Client: The target is an ArsR family transcriptional regulator from Actinomycetes, possibly just one domain of it: MVVDELPCEDEQTDLLFHALADATRRDIVRRVLVQEASVSALAAHYAMSFAAVQKHVAVLERAHLVVKQRRGREQIVHGHVDALRRAARLLAALEELWRGRADRMAAVLAELDPDGGTPPDAPAPPAAPDGVPA

The starting design is a 72-residue minibinder: SISIKSAIKILDKADSYLDEFSKYLKKHKKSGISSVEDFFKEAQKDKKARKVFEDLIFFVKGLELLERAKNS

Structure prediction before any mutation:
């Protein structure tokens, strides 16, 4: 299991971000992690053409989020467990790097906005982006 | 371990926030953002980008939890 590799892993991370940018692809991953499904079944479920589903699955497969395997005459899609764990570890590492830099930025922003800063884990107000009142 | 219901709730919450993520990536792909480092730099400069990045992480953690719950 090779998860500590540095710059050459960035292309795979970019593929992961791209793959999860689409709501249908996110839902496909959720579904096939619970229960594998044929491309035909996914097409019926999403009311999409077979070709459209195959395009989504190909993007997910390039990102290593799913595996497509032939079973008889069907193409079966199932979740890729090891790749998902690698993706989770990679994103956690990126978050750690981001938090280190963001702590300095948050201190600066707190000096400009005396509302005391909402804790990061608290739900944000739904009204407007976090910012200074007018 | 967590239940499948709890994992689904996490994914549903993350998914409701990630519509902005898809718009953000489309915008940044057009403007030349093509790598995680570029996205990370934007997340440090922009609270919207930071929120989007955090929502993606939350979603991926939700997927991991769902996989674990399914296999338990």
């Amino acid at each position: 299991m090779v998860v500590d590799e540095l710059p050459c892993e960035d292309e795979q991370t970019d593929l992961l971000f791209h793959a999860l940018a689409d709501a249908t692809r996110r839902d496909i991953v959720r579904r096939v992690l619970v229960q594998e499904a044929s491309v035909s079944a996914l097409a019926a479920h999403y009311a999409m053409s077979f070709a459209a589903v195959q395009k989504h699955v190909a993007v997910l497969e390039r990102a290593h989020l799913v595996v497509k395997q032939r079973r008889g005459r069907e193409q079966i899609v199932h979740g890729h467990v090891d790749a998902l764990r690698r993706a989770a570890r990679l994103l956690a590492a990126l978050e750690e790097l981001w938090r280190g830099r963001a702590d300095r930025m948050a201190a600066v922003l707190a000096e400009l906005d005396p509302d005391g800063g909402t804790p990061p884990d608290a739900p944000a107000p739904p009204a407007a982006p976090d910012g200074v009142p007018a | 371990s967590i239940s499948i219901k709890s994992a689904i709730k996490i994914l549903d919450k993350a998914d409701s926030y990630l519509d902005e993520f898809s718009k953000y990536l489309k915008k940044h792909k057009k403007s030349g953002i093509s790598s995680v480092e570029d996205f990370f730099k934007e997340a440090q400069k922009d609270k919207k980008a930071r929120k989007v990045f955090e929502d993606l992480i939350f979603f991926v953690k939700g997927l991991e939890l769902l996989e674990r719950a399914k296999n338990s």

How does it sit?

Consultant: All structures and binding outcomes here are computer predictions, not measurements. The binder uses three helices. On the first, D12 forms a salt bridge with target R30, while D15 and D19 pair with target R26. Binder F21, L25, F39, F53 and L56 gather around target F17, and F40 on the second helix reaches target L97, W98 and R101. The third helix runs along a largely nonpolar stretch that includes target V29, L33, L84 and L91.

Client: What does V60P do?

Consultant: Computed binding goes down. Binder V60, in the third helix, lies against target A87, A88 and L91, and with proline there the binder cannot be placed reliably. Proline lacks the backbone NH for helical hydrogen bonding, so it may distort this helix.

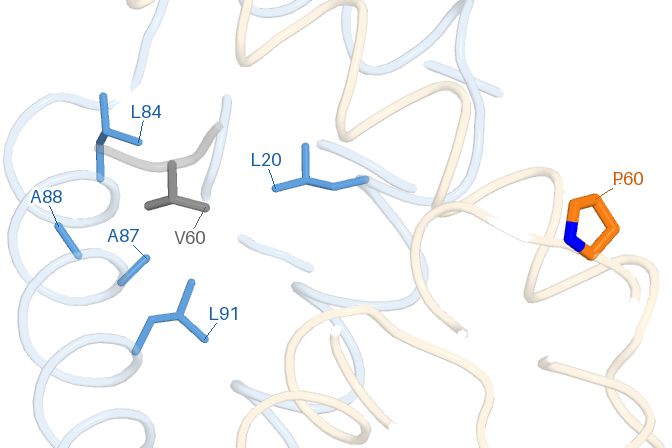
V60P laid onto the earlier pose near target A87, A88 and L91, with the old side chain gray, the new one orange and target residues blue. Only one of the repeated predictions is pictured each time, with dashes for its possible hydrogen bonds; the text goes by what most predictions agree on, which may be fewer bonds.

Client: And L63K?

Consultant: It is predicted to weaken binding. Binder L63 nestles among target V29, R30, L33 and L84, whereas the mutant has no dependable docking position. A positive charge probably suits neither those greasy side chains nor the arginine.

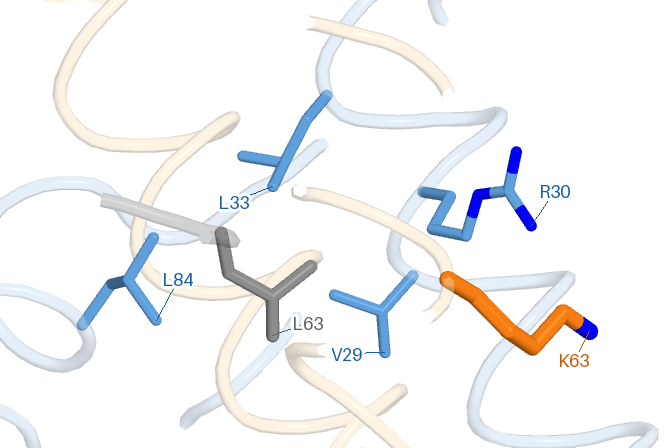
L63K laid onto the earlier pose, with target V29, R30, L33 and L84.

Client: What about L25Y/Q44K?

Consultant: Computed binding goes up sharply, making this the working design. On the first helix, L25 touches target F17 and A21; tyrosine keeps A21 and both rests against and hydrogen-bonds to target H18. On the second, position 44 trades target R101 for D4. As the binder resettles, its S22 gains a hydrogen bond to target R26, though its E67 loses a salt bridge to target R85. The tyrosine contacts look useful, but this mutant cannot separate the two substitutions.

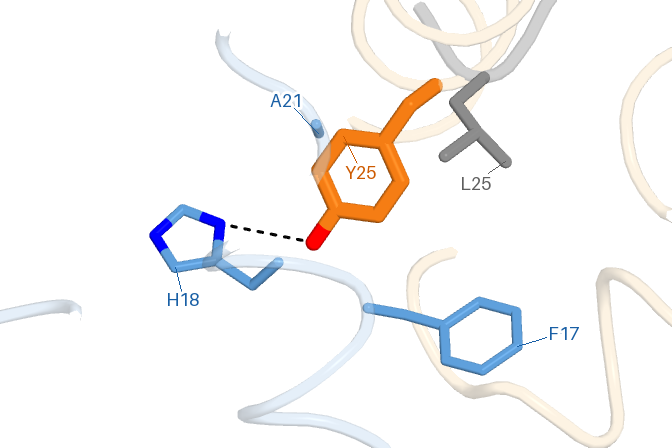
L25Y beside target F17, H18 and A21.

Client: How does Y25L/V36I/E54W/K61D compare?

Consultant: It is predicted to weaken binding greatly. Leucine at binder position 25 gives up target H18, and aspartate at 61 loses the lysine's contact with target L91. Binder I36 keeps the backbone hydrogen bond to target D14, while W54 finds no lasting partner. Losing the tyrosine is a plausible cause, though the others may contribute.

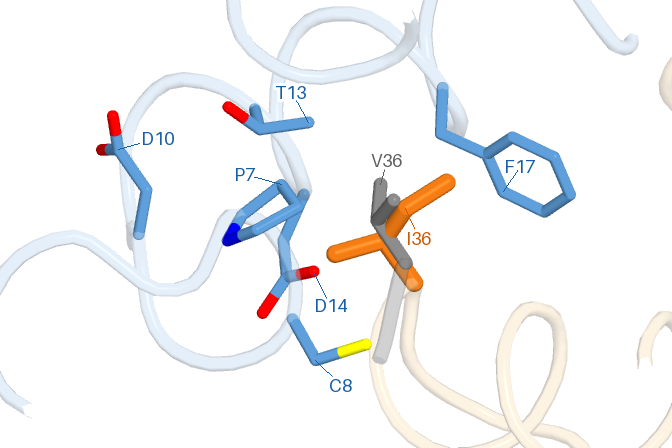
V36I near target T13, D14 and F17, with the old binder laid onto the new pose.

Client: And D12E/Y25L/F59Y/K61L?

Consultant: Computed binding goes down steeply. The substitutions alter the binder's contacts with target R30, H18, the L20 and R26 pair, and L91, respectively. The resulting complex is too uncertain to show which matters most.

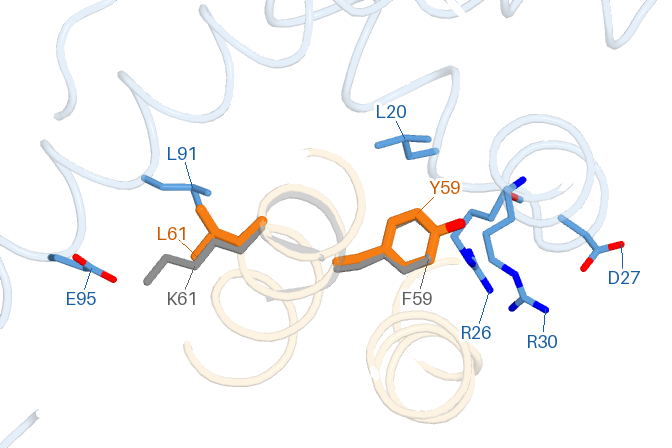
K61L and F59Y laid onto the earlier pose, with target L20, R26, L91 and E95.

Client: What happens with D15K?

Consultant: This charge reversal is predicted to weaken binding. Binder D15 pairs with target R26, and lysine pairs with target D27 instead. Neither that bridge nor the restored one from binder E67 to target R85 makes up the difference. An acid probably fits better beside the target's positive R26 and R30.

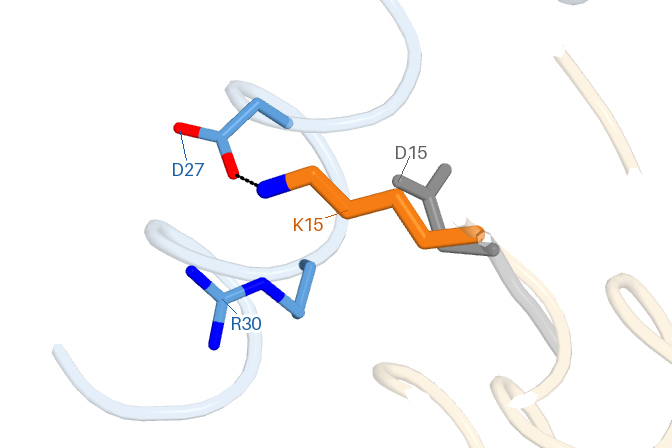
D15K near target D27 and R30, with the old binder laid onto the new pose.

Client: What about Y25S?

Consultant: Computed binding goes down a long way. Serine loses target H18 and only grazes A21. Since this is a lone substitution, it shows that binder Y25 matters to the prediction. Serine has a hydroxyl too, but presumably lacks the ring's reach and surface.

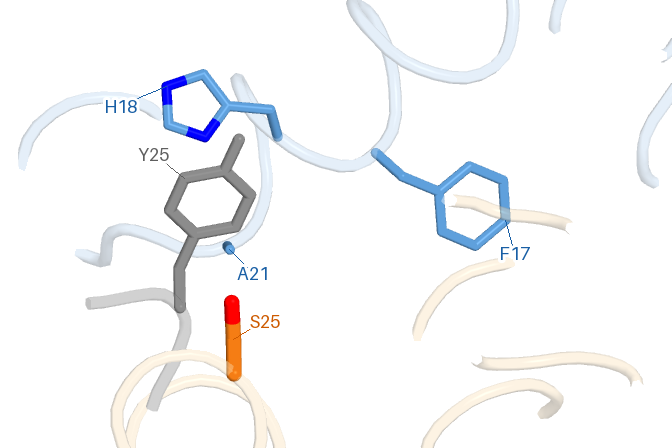
Y25S with target F17, H18 and A21.

Client: And S35A/L56F?

Consultant: Computed binding stays about level, so neither is kept. Binder position 35, in a loop, just brushes target D14 either way. On the third helix, phenylalanine at 56 retains target F17 and L20 and adds L16 and L91. There seems to be room for a ring, but the wider contact brings no evident gain.

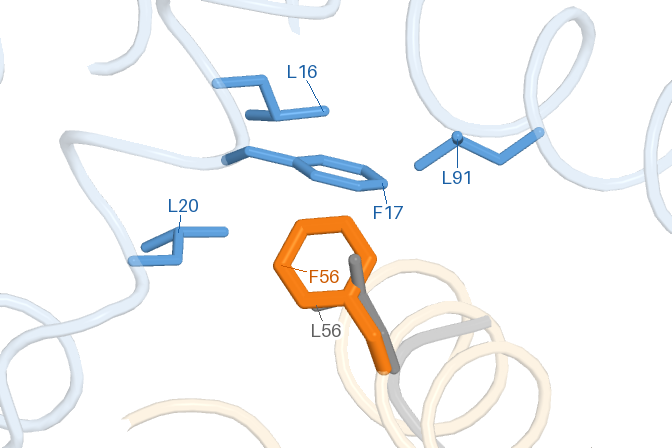
L56F among target L16, F17, L20 and L91, with the old binder laid onto the new pose.

Client: How does F40R/L56Y/F59L/E67P fare?

Consultant: It is predicted to weaken binding severely, leaving no trustworthy arrangement of the two proteins. Arginine brings charge where binder F40 meets target L6, L94, L97 and W98. Proline may disturb the third helix near target V81, and binder positions 56 and 59 both change beside target L20. Any of these could contribute.

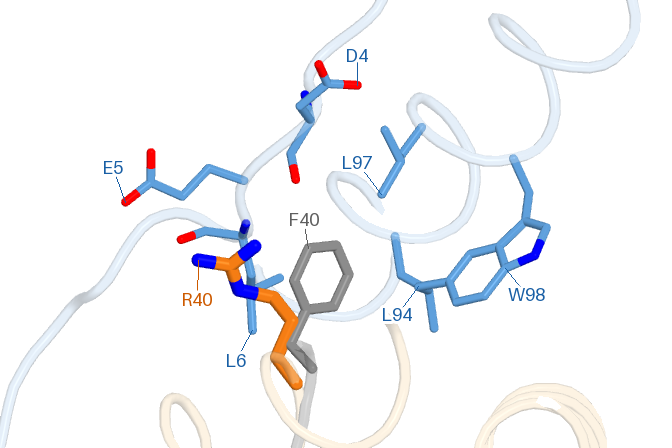
F40R laid onto the earlier pose, near target L6, L94, L97 and W98.

Client: What does L66E do?

Consultant: Computed binding goes down heavily. Binder L66, late in the third helix, covers target L33 and V34, and the mutant cannot be docked with confidence. The likely problem is that a carboxylate would shed water against nonpolar residues that offer nothing in return.

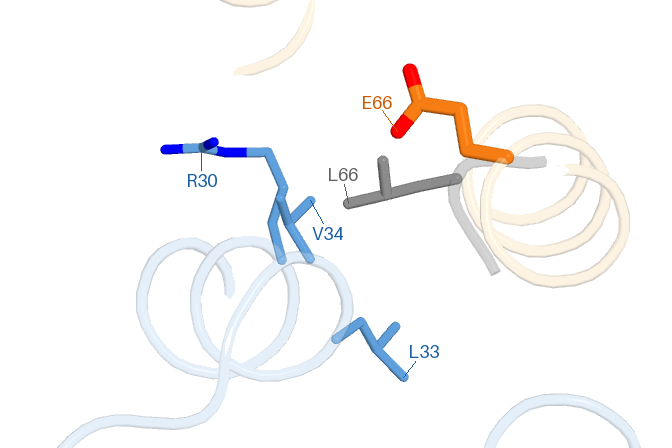
L66E with target R30, L33 and V34.

Client: And D12A/Y25K?

Consultant: The pair is predicted to weaken binding substantially. Alanine removes binder D12's salt bridge to target R30, and lysine only skims target H18 and A21. Binder S22 also loses its hydrogen bond to target R26. The damage fits the serine result at position 25, but the lost acid's share is unknown.

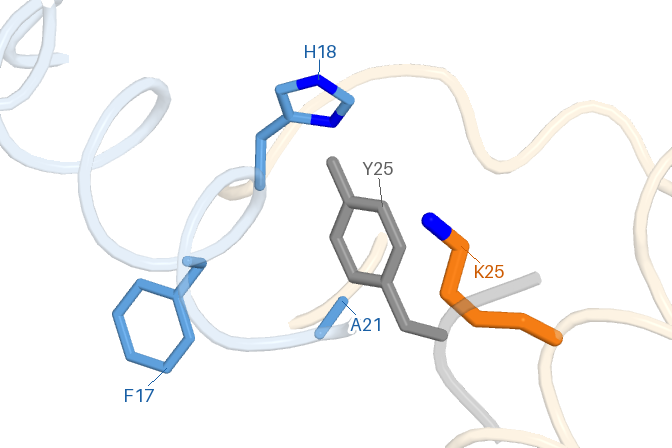
Y25K with target F17, H18 and A21.

Client: What about D15E/F40N/E54I/L63K?

Consultant: Computed binding goes down by a wide margin, and the binder's placement is unresolved. L63K is already unfavorable alone in the starting design, and F40N puts a small polar group at the target's patch around L94 and W98. Those concerns leave little to infer about binder E15, at the site facing target R26, or I54, at the edge of the interface.

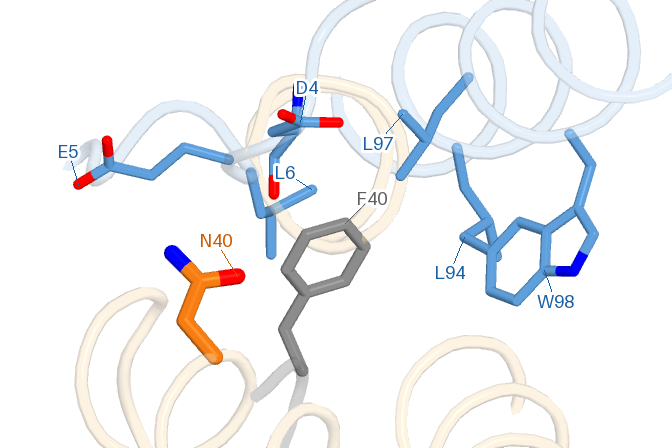
F40N laid onto the earlier pose, near target L6, L94, L97 and W98.

Client: And L18M?

Consultant: It is predicted to strengthen binding and becomes the working design. Both leucine and methionine lean on target R26 from the first helix. The binder repositions, restoring its E67 bridge to target R85 but bringing its K44 near the like-charged target R101. Methionine's flexibility may ease the fit, though the contacts do not clearly explain the gain.

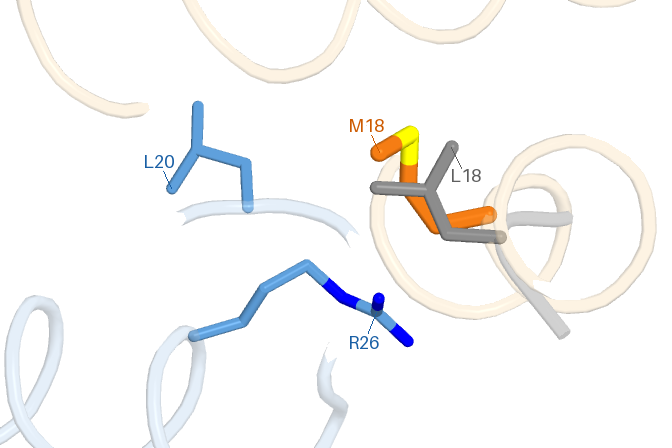
L18M beside target L20 and R26.

Client: How about E37D/L56E/E67A/K70R?

Consultant: Computed binding hardly changes, and the working design stands. In a shifted arrangement, binder D37 only grazes target D10, where E37 brings like charges close. Binder E56 keeps target F17 but loses L20, A67 gives up target L33 and the R85 bridge, and R70 preserves a hydrogen bond to the backbone of target V34. Gains and losses may cancel, but that bridge appears dispensable, and position 56 tolerates an acid in this combination.

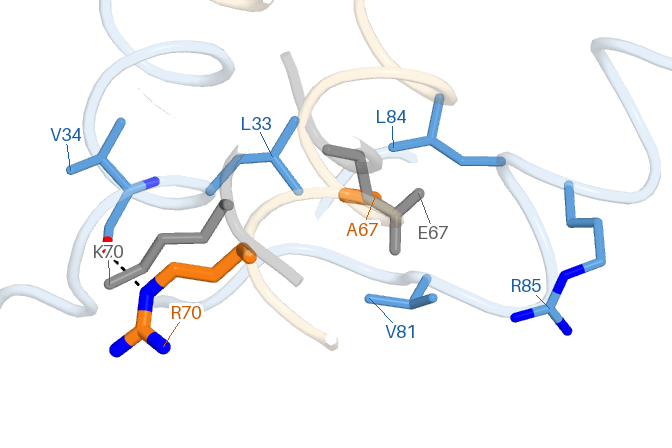
E67A and K70R with target L33, V34, V81, L84 and R85.

Client: And I8L/F40L?

Consultant: Computed binding is essentially unchanged, so these are not carried forward. Binder position 8, on the first helix, switches from target V34 to R30, and position 40 from target W98 to L94. Binder Y25 gains a hydrogen bond to target D14 as V36 loses its own. Leucine keeps both sites nonpolar, which may explain the tolerance.

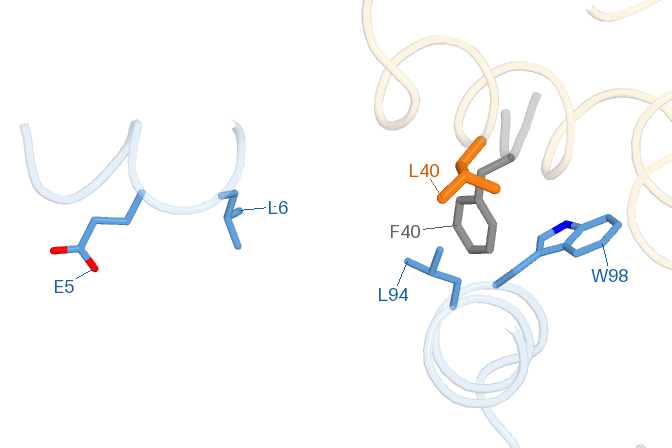
F40L near target L6, L94 and W98.

Client: What happens with V36Q/L56P?

Consultant: Computed binding goes down sharply. Binder V36 touches target T13, D14 and F17, with a backbone hydrogen bond to D14; glutamine reaches only D10 and T13. Binder P56 loses target L20, and as the binder moves, its F39 leaves target F17. Proline may strain the third helix, but the glutamine could also be responsible.

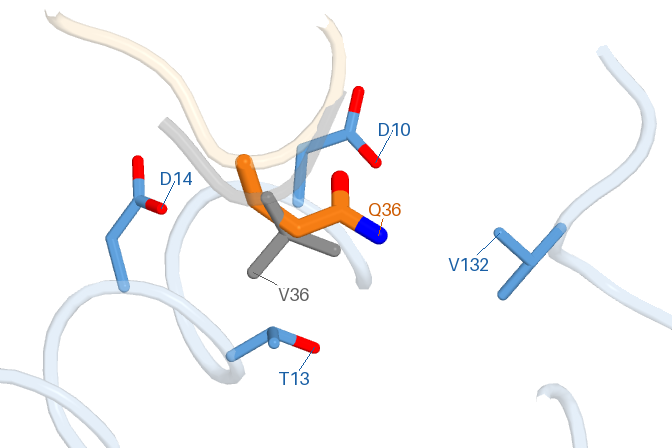
V36Q near target D10, T13 and D14, with the old binder laid onto the new pose.

Client: And Y25K/L56I?

Consultant: Together they are predicted to weaken binding greatly. Binder Y25 now lies across target F17, H18 and A21, and lysine replaces all that with a hydrogen bond to H18. Binder I56 loses target L20, and in the altered position binder S22 lets go of target R26. Although two residues change, this suggests that a hydrogen bond cannot stand in for the tyrosine ring.

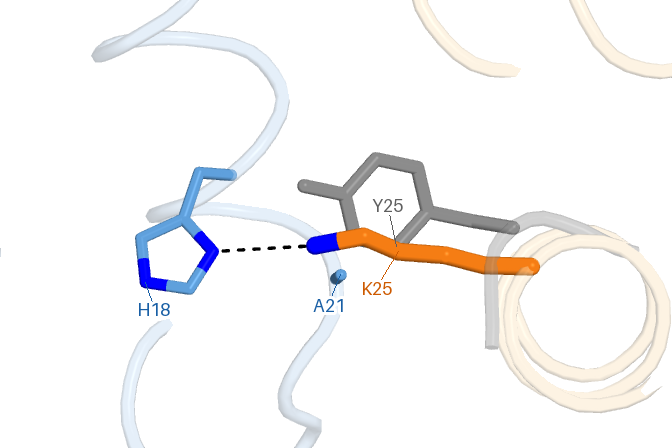
Y25K with target H18 and A21, the old binder laid onto the new pose.

Client: What about I8L/V36S/E37K/E67I?

Consultant: Computed binding goes up, and this becomes the working design. Binder L8 spans target R30 and V34. Binder S36 keeps the backbone hydrogen bond to target D14 and adds another to the same residue. E37K removes an acid near target D10, and the lysine rests by target E9. Binder I67 trades the R85 bridge for nonpolar contact with target L84, retaining L33 and V81. The binder also shifts, bringing its F40 onto target F17. Each substitution makes chemical sense, but none can be credited individually.

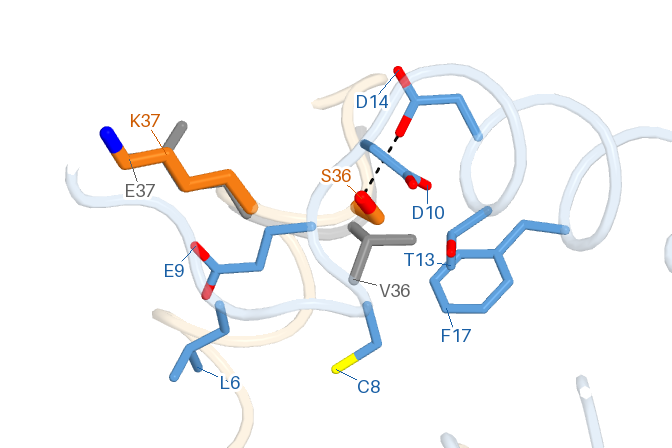
V36S and E37K near target E9, D10, T13, D14 and F17.

Client: Which design comes out best overall?

Consultant: That one, carrying I8L/L18M/L25Y/V36S/E37K/Q44K/E67I. Its modelled interface is confident, and its predicted binding is far stronger than the starting design's. Its sequence is: SISIKSALKILDKADSYMDEFSKYYKKHKKSGISSSKDFFKEAKKDKKARKVFEDLIFFVKGLELLIRAKNS

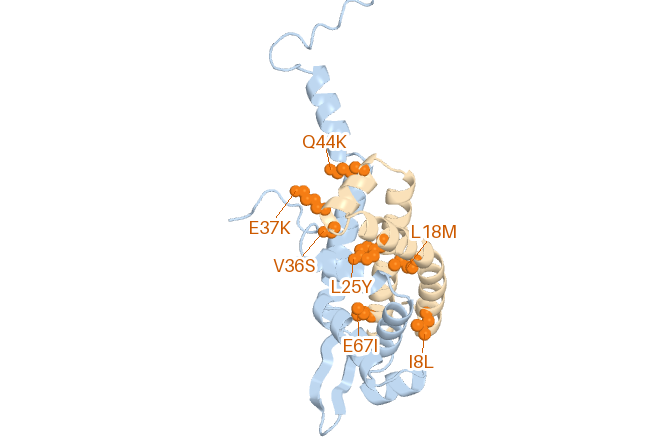
The whole final complex, with the target pale blue, the binder pale orange and side chains that differ from the start as orange spheres.

Client: So what does this target want from a binder?

Consultant: The predictions favor an intact helix presenting nonpolar V60, L63 and L66 to the target surface formed by V29, L33, V34, L84, A88 and L91. They favor tyrosine at binder position 25, over target F17, H18 and A21. Around target R26 and R30 they favor acids at binder positions 12, 15 and 19, with direct evidence only for 15, and methionine over leucine at 18.

More tentatively, they favor a nonpolar residue at binder position 40 near target L94 and W98, serine at 36 beside target D14, lysine at 37 facing the target's acidic loop, and isoleucine at 67. Binder position 56 accepts some variety, and the salt bridge to target R85 seems optional. The things to avoid are proline in the third helix, charge at binder positions 63 and 66, lysine at 15, and loss of the ring at 25.